The target is a VOC domain-containing protein from a Lentisphaeria bacterium, possibly a single domain of it: MSFDHVAFQVSDMDSSISFYTQKLGFKLNFRSKNKEEQEEYAFLEYGNTRLELIQNLKEEYKKPEIKKPYCPHLCLEVENMKQSIGKLKKNNIHIIRGPLEIKDEETWVYFSDPDNNVLEYIRWYRKK

The starting design is a 63-residue minibinder: IEVRRSKDDPRIVFVDLPDGLILMYRYDPEKDSVEYQSIPDPFKNEAEREAMKAEVLARLRAQ

Modelled complex:
């Protein structure tokens, strides 16, 4: 058994694929429709991380409220937190909270996609 | 096939295939060309790849 992916629900697949591929550097593996389930789905990749996006084609998606503790979320490890935050701001991405720090241990930031799915960038000063 | 531009980024182009698979291309306005962006590459050979590329460009120009 191995970890394969996590999934996020999205309201508009075209917009979400553009967001993840153009602003966050994910790569589209494939995208298809499941007629039986009336869903559209896409698999995205970033290094060893595999993310599925799912759109329910039958119903309008009501995005969740973002609240502490900001879960569930997808976390990507970064090498330069200031540079990564700069890219989020340049792309007008909603920063929920941060950067936060535990001295000598880690710094992290929470941000969201267009449907309030929560993402995190983390940098470990001391990898556990 | 159906060729659609992304509303959020008009350089991003989606191609709906009859079997439900959806391909992604990026349009370069300076070269007036498209480049296949999805992985893996589904084309059997260079001829098939170039034929789809030409078809996508023709559909975009007709819009």
């Amino acid at each position: 058994m191995s970890f394969d992916h996590v999934a996020f629900q999205v309201s508009d697949m075209d917009s979400s694929i553009s967001f993840y591929t153009q602003k966050l550097g994910f790569k589209l593996n494939f995208r298809s429709k499941n007629k039986e389930e009336q869903e559209e789905y896409a698999f995205l990749e970033y290094g060893n991380t595999r993310l599925e996006l799912i759109q329910n084609l039958k119903e309008e998606y009501k995005k969740p409220e973002i609240k502490k503790p900001y879960c569930p979320h997808l976390c990507l490890e970064v090498e330069n937190m200031k540079q990564s935050i700069g890219k989020l701001k340049k792309n007008n991405i909603h920063i929920i909270r941060g950067p936060l720090e535990i001295k000598d241990e880690e710094t992290w930031v929470y941000f969201s996609d267009p449907d309030n799915n929560v993402l995190e960038y983390i940098r470990w000063y001391r990898k556990k | 096939i159906e060729v659609r531009r992304s509303k959020d980024d008009p350089r991003i182009v989606f191609v709906d295939l009859p079997d439900g698979l959806i391909l992604m291309y990026r349009y370069d306005p300076e070269k007036d060309s498209v480049e296949y962006q999805s992985i893996p590459d589904p084309f059997k050979n260079e001829a098939e790849r170039e034929a789809m590329k030409a078809e996508v460009l023709a559909r975009l120009r007709a819009q």

The site combines a helical face of the target, including D14, S15, I17, S18 and Q22, with a strand running from K27 to K33. The binder's third strand pairs with this strand, while its first two strands and the loop between them meet the helix. Plausible as they may seem, all structures and binding effects here are computed, not measured.

The first trial is D8Y+I22E+I39L, and for this variant the predicted affinity declines. In the starting design, D8 hydrogen-bonds to target S15, I22 lies against target R31, and loop residue I39 rests on target K27. The variant has no reliable pose, so these contacts cannot be followed.

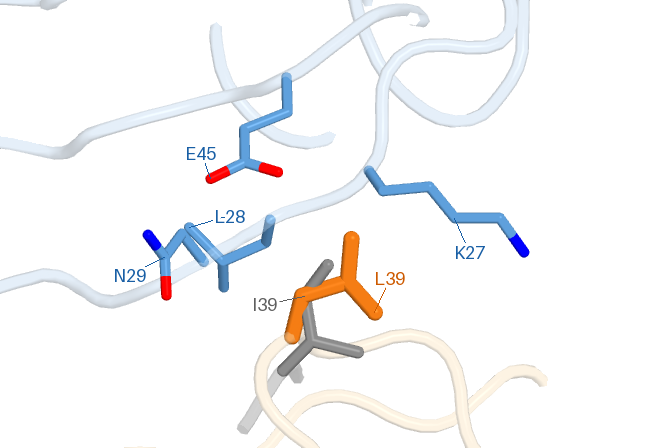
I39L beside target K27, L28, N29 and E45, with the old side chain gray, the new one orange and target residues blue. Here and below, any dashes link polar atoms that lie close in one sampled model; the description keeps to bonds found in a majority of the models.

With R4N+F14H+R26N, predicted binding gets worse. The edits replace R4's salt bridge partner for target D14, the F14 ring that covers target D14 and I17, and R26's hydrogen-bond donor to target Q22. Losing charge and nonpolar surface could both matter, but the pose is uncertain.

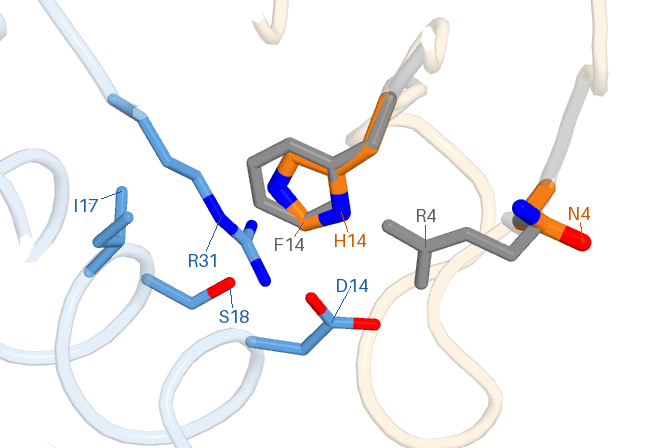
F14H and R4N, laid onto the earlier pose, near target D14, I17, S18 and R31.

Modelled with the target, D9T+M24I+I39S is seemingly a weaker binder. Originally D9 grazes target Q22, while M24 and I39 supply nonpolar contact around target L28. Shorter side chains may cover that patch poorly, though no dependable pose confirms it.

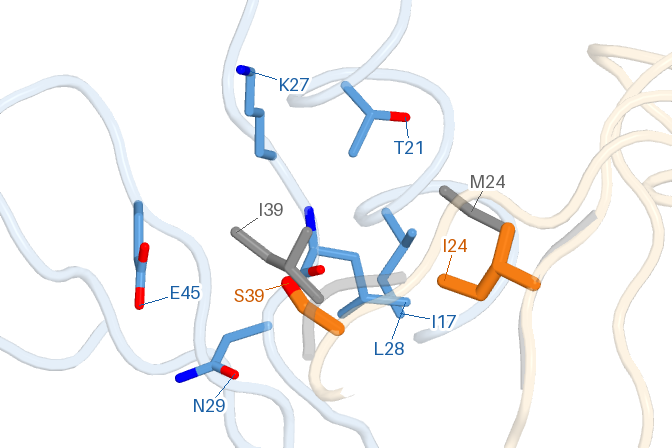
I39S and M24I, laid onto the earlier pose, near target I17, T21, K27 and L28.

Following F14W+G20D+I22Q, computed affinity is roughly maintained. The edits enlarge the ring over target I17 and alter two residues whose backbones pair with the target strand. The placement is again uncertain, and opposing effects could be hidden. The starting design remains the current lead.

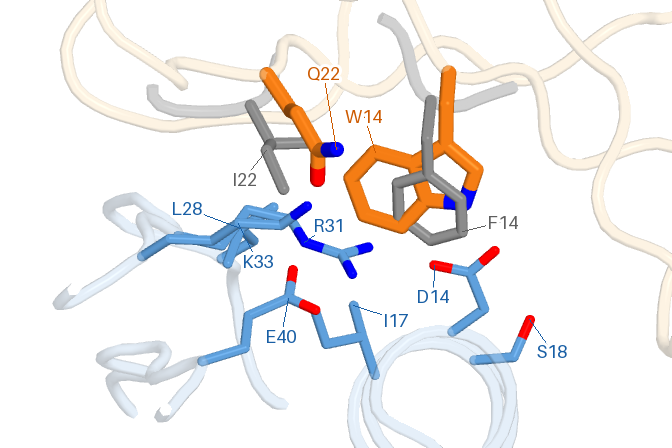
F14W and I22Q near target D14, I17, R31 and K33.

The I12V+G20D+P40S variant is expected to bind far more strongly than the current lead. V12 keeps its predecessor's contact with target Q22. D20 retains glycine's backbone bonds to target S32 and K33, and adds packing against K33 and K35 and a salt bridge to K35. S40 forms a backbone hydrogen bond with target N29, which proline, lacking an amide hydrogen, only brushed. Both gains are plausible causes, although G20D brought no net benefit in the previous combination. All three edits carry forward.

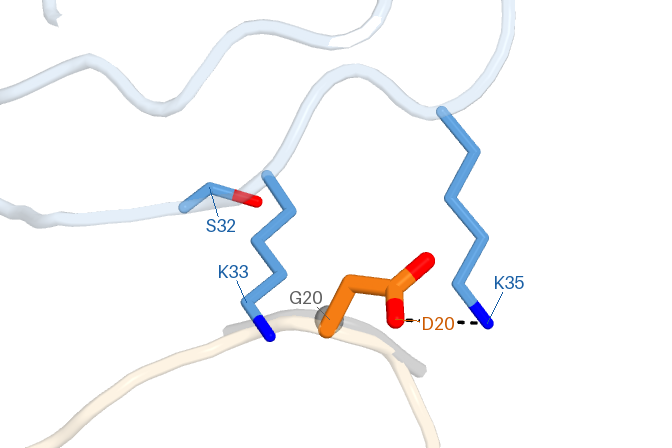
G20D beside target S32, K33 and K35.

For V12L+D20G+S40P, predicted affinity falls sharply. L12 reaches target S18 as well as Q22, but the salt bridge to target K35 and the backbone bond from binder position 40 vanish, as does binder S6's hydrogen bond to target S18. This supports the value of D20 and S40 without separating them from the edit at position 12.

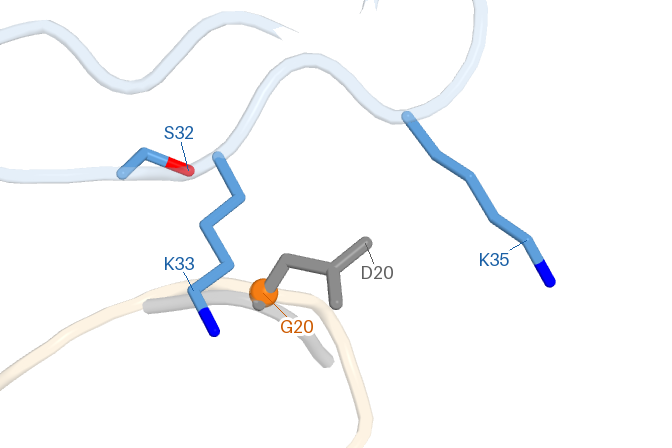
D20G beside target S32, K33 and K35.

When it comes to R26L, predicted binding gets better. This third-strand arginine hydrogen-bonds to target Q22, whereas leucine scarcely reaches it. The contacts do not explain the gain; perhaps an exposed bond from a flexible side chain is worth little. L26 joins the current lead.

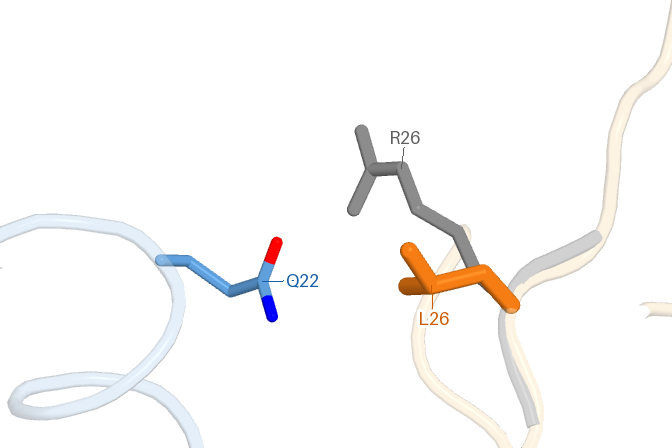
R26L beside target Q22.

In the modelled complex, R4E is seemingly a much weaker binder. On the first strand, R4 forms a salt bridge with target D14, despite lying near the positive target R31. Glutamate puts a negative charge beside D14, probably turning attraction into repulsion.

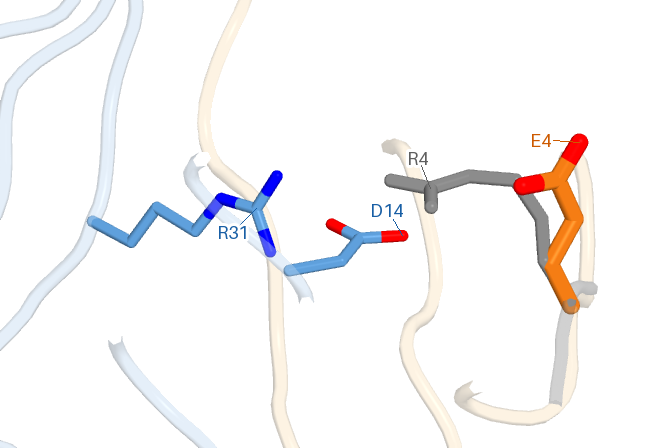
R4E between target D14 and R31.

Computed affinity after D9S+F14Q+S38H decreases steeply. Loop residues D9 and S38 touch the target only lightly, so the loss of the F14 ring against target D14 and I17 is the natural suspect. With three edits and no trustworthy pose, that remains a guess.

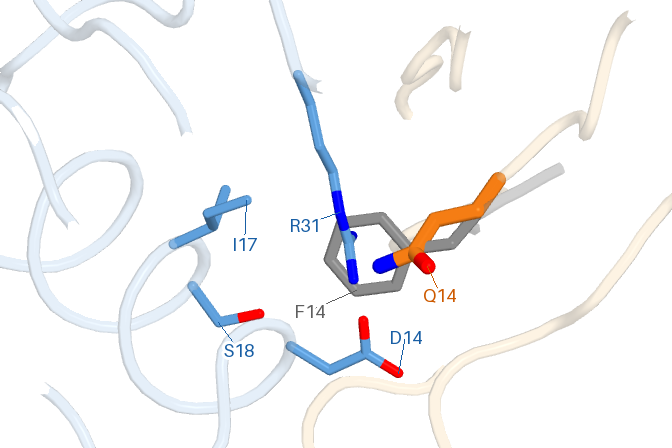
F14Q near target D14, I17, S18 and R31.

The R4N variant will presumably bind far more weakly than the current lead. The short, neutral asparagine gives up the salt bridge and makes no lasting target contact. Merely losing the link to target D14 thus appears costly, even without repulsion.

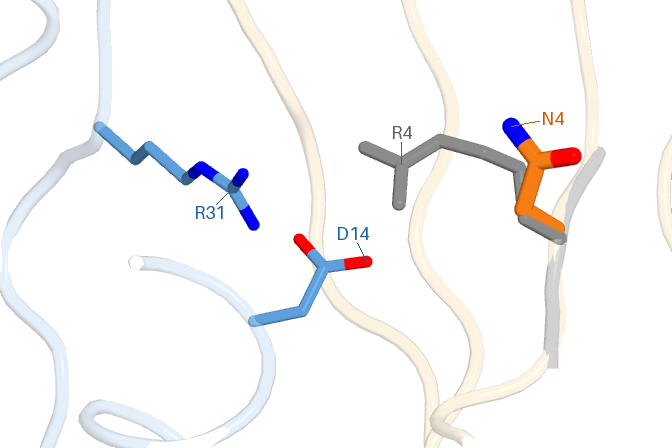
R4N near target D14 and R31.

For R4T, predicted affinity declines. Threonine only skims target D14, again leaving it without its salt bridge. A new one between binder D16 and target K33 may explain why the loss is milder than with asparagine.

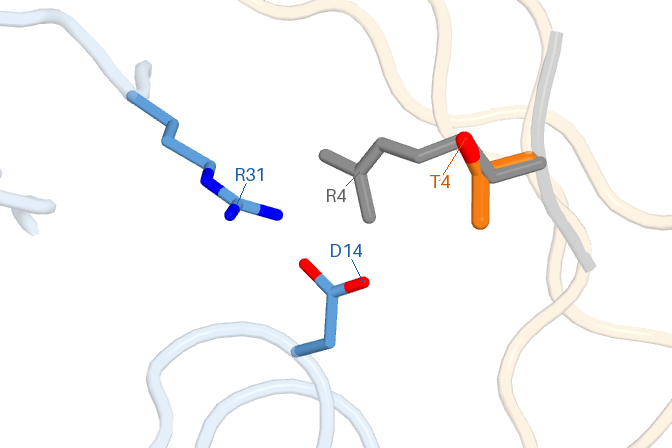
R4T near target D14 and R31.

With D20E+L21M+L26Y, predicted binding gets worse. E20 keeps aspartate's contacts, including the salt bridge to target K35, while M21 and Y26 remain marginal to the interface. Binder I22 loses contact with target E40, but the contacts offer no clear cause.

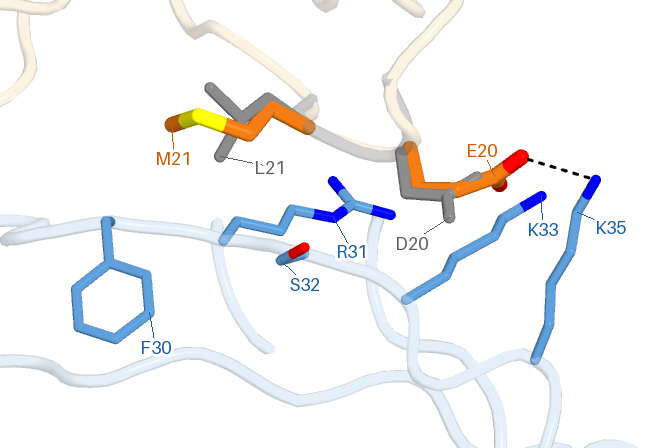
D20E and L21M beside target F30 to K33 and K35.

As modelled, I39L is seemingly no different as a binder. Leucine lies against target K27, L28, N29 and E45 just as isoleucine does, and keeps the backbone bond to L28. This loop position apparently accepts either shape, and I39 stays.

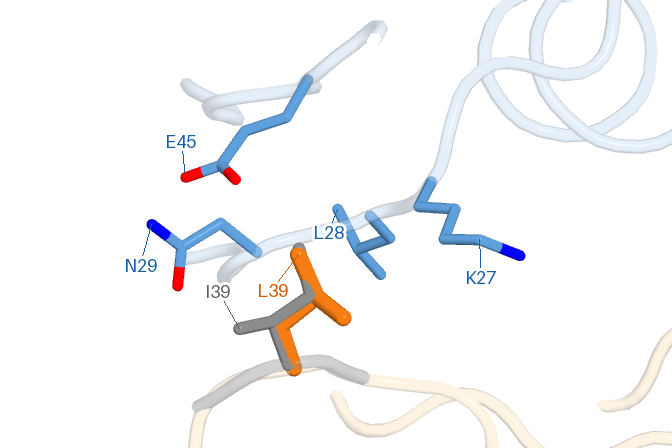
I39L beside target K27, L28, N29 and E45.

Following R4H+Y36S+S38T, computed affinity increases over the current lead. H4 replaces the salt bridge with a hydrogen bond to target D14 and, being probably neutral, avoids the like-charge encounter with target R31. Position 36 has no persistent target contact before or after, and T38 only brushes the target strand. Elsewhere, binder M24 gains contact with target I17, and binder I39 and S40 add hydrogen bonds to target N29, although I39 leaves target K27 and E45. No single edit can take the credit, and all three carry forward.

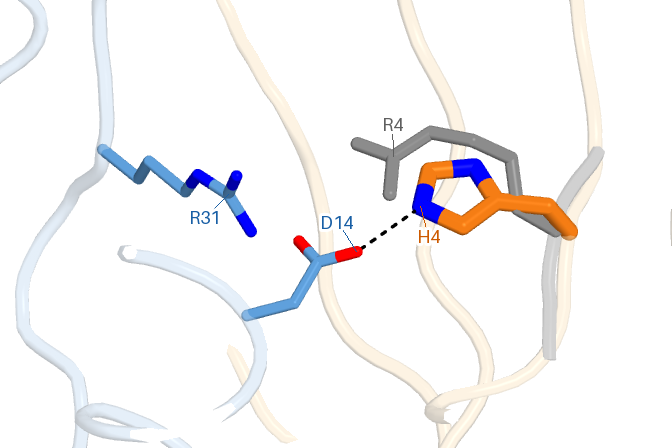
R4H between target D14 and R31.

The L21W variant is expected to bind more weakly than the current lead. Third-strand L21 sits against target F30, whereas tryptophan only grazes F30 to S32, and binder I22 loses contact with target S32. The larger ring probably fits poorly beside the paired strands.

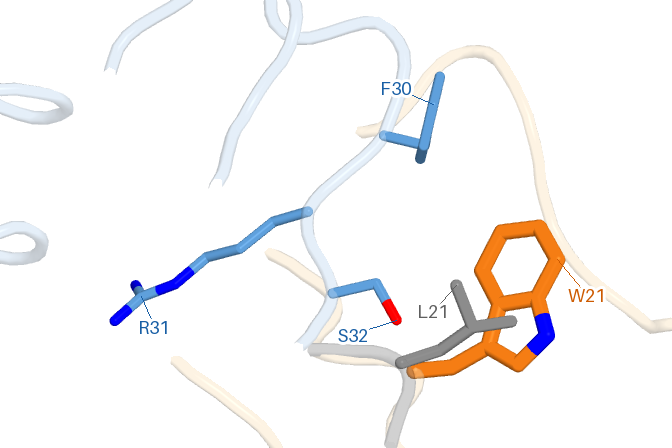
L21W beside target F30, R31 and S32.

For D9A+I22D+T38F, predicted affinity drops a long way. A9 and F38 make only slight contact, like the residues they replace. I22 lies along target R31, S32 and K33, but D22 keeps only R31 and brings a negative charge near target E40. Binder D20 also loses its backbone bonds to the target, suggesting that the aspartate at 22 loosens the strand pairing.

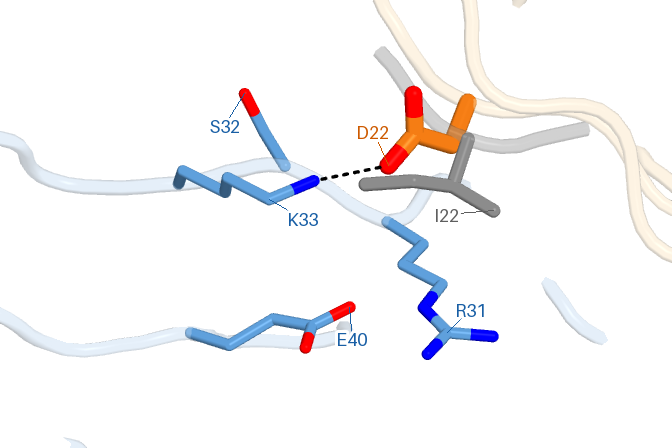
I22D beside target R31, S32, K33 and E40.

When it comes to R11M+L26F+T38I, predicted binding gets much worse. F26 now presses on target Q22, and I38 on target L28 and F30, where the old residues made glancing contact. M11 loses arginine's faint touch on target Q22, and binder I22 leaves target S32. The contacts do not account for so large a loss, but added packing evidently need not help.

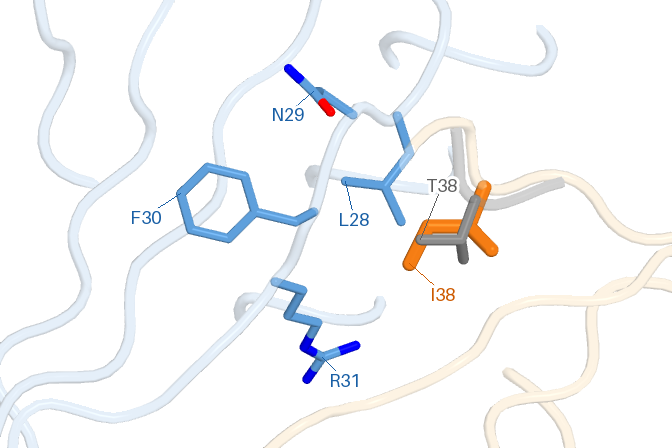
T38I beside target L28, N29, F30 and R31.

The best design, predicted to bind far better than the start and with a confidently modelled interface, carries R4H+I12V+G20D+R26L+Y36S+S38T+P40S: IEVHRSKDDPRVVFVDLPDDLILMYLYDPEKDSVESQTISDPFKNEAEREAMKAEVLARLRAQ

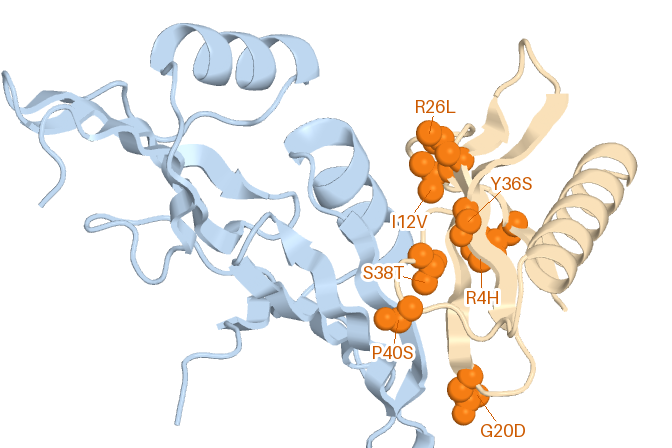
The final complex, with the target pale blue, the binder pale orange and side chains that differ from the start as orange spheres.

The predictions favor a binder that pairs its backbone with the target strand, through positions 20 and 22 at target R31 to K33 and positions 39 and 40 at target L28 and N29. The preferred combination has aspartate at 20, facing target K35, and serine rather than proline at 40. Nonpolar side chains complete the interface: L21 at target F30, I22 along R31 to K33, M24 and F14 around target I17, and isoleucine or leucine at 39.

At the target helix, the predictions favor a partner for D14 at binder position 4, either arginine or, as in the final combination, histidine. Binder S6 and D8 supply hydrogen bonds to target S18 and S15, and leucine is preferred to arginine at 26. They disfavor glutamate, asparagine or threonine at 4 and tryptophan at 21. Acids at 22, polar replacements for F14 and aromatic rings at 26 also look unpromising, although these were tried only alongside other edits.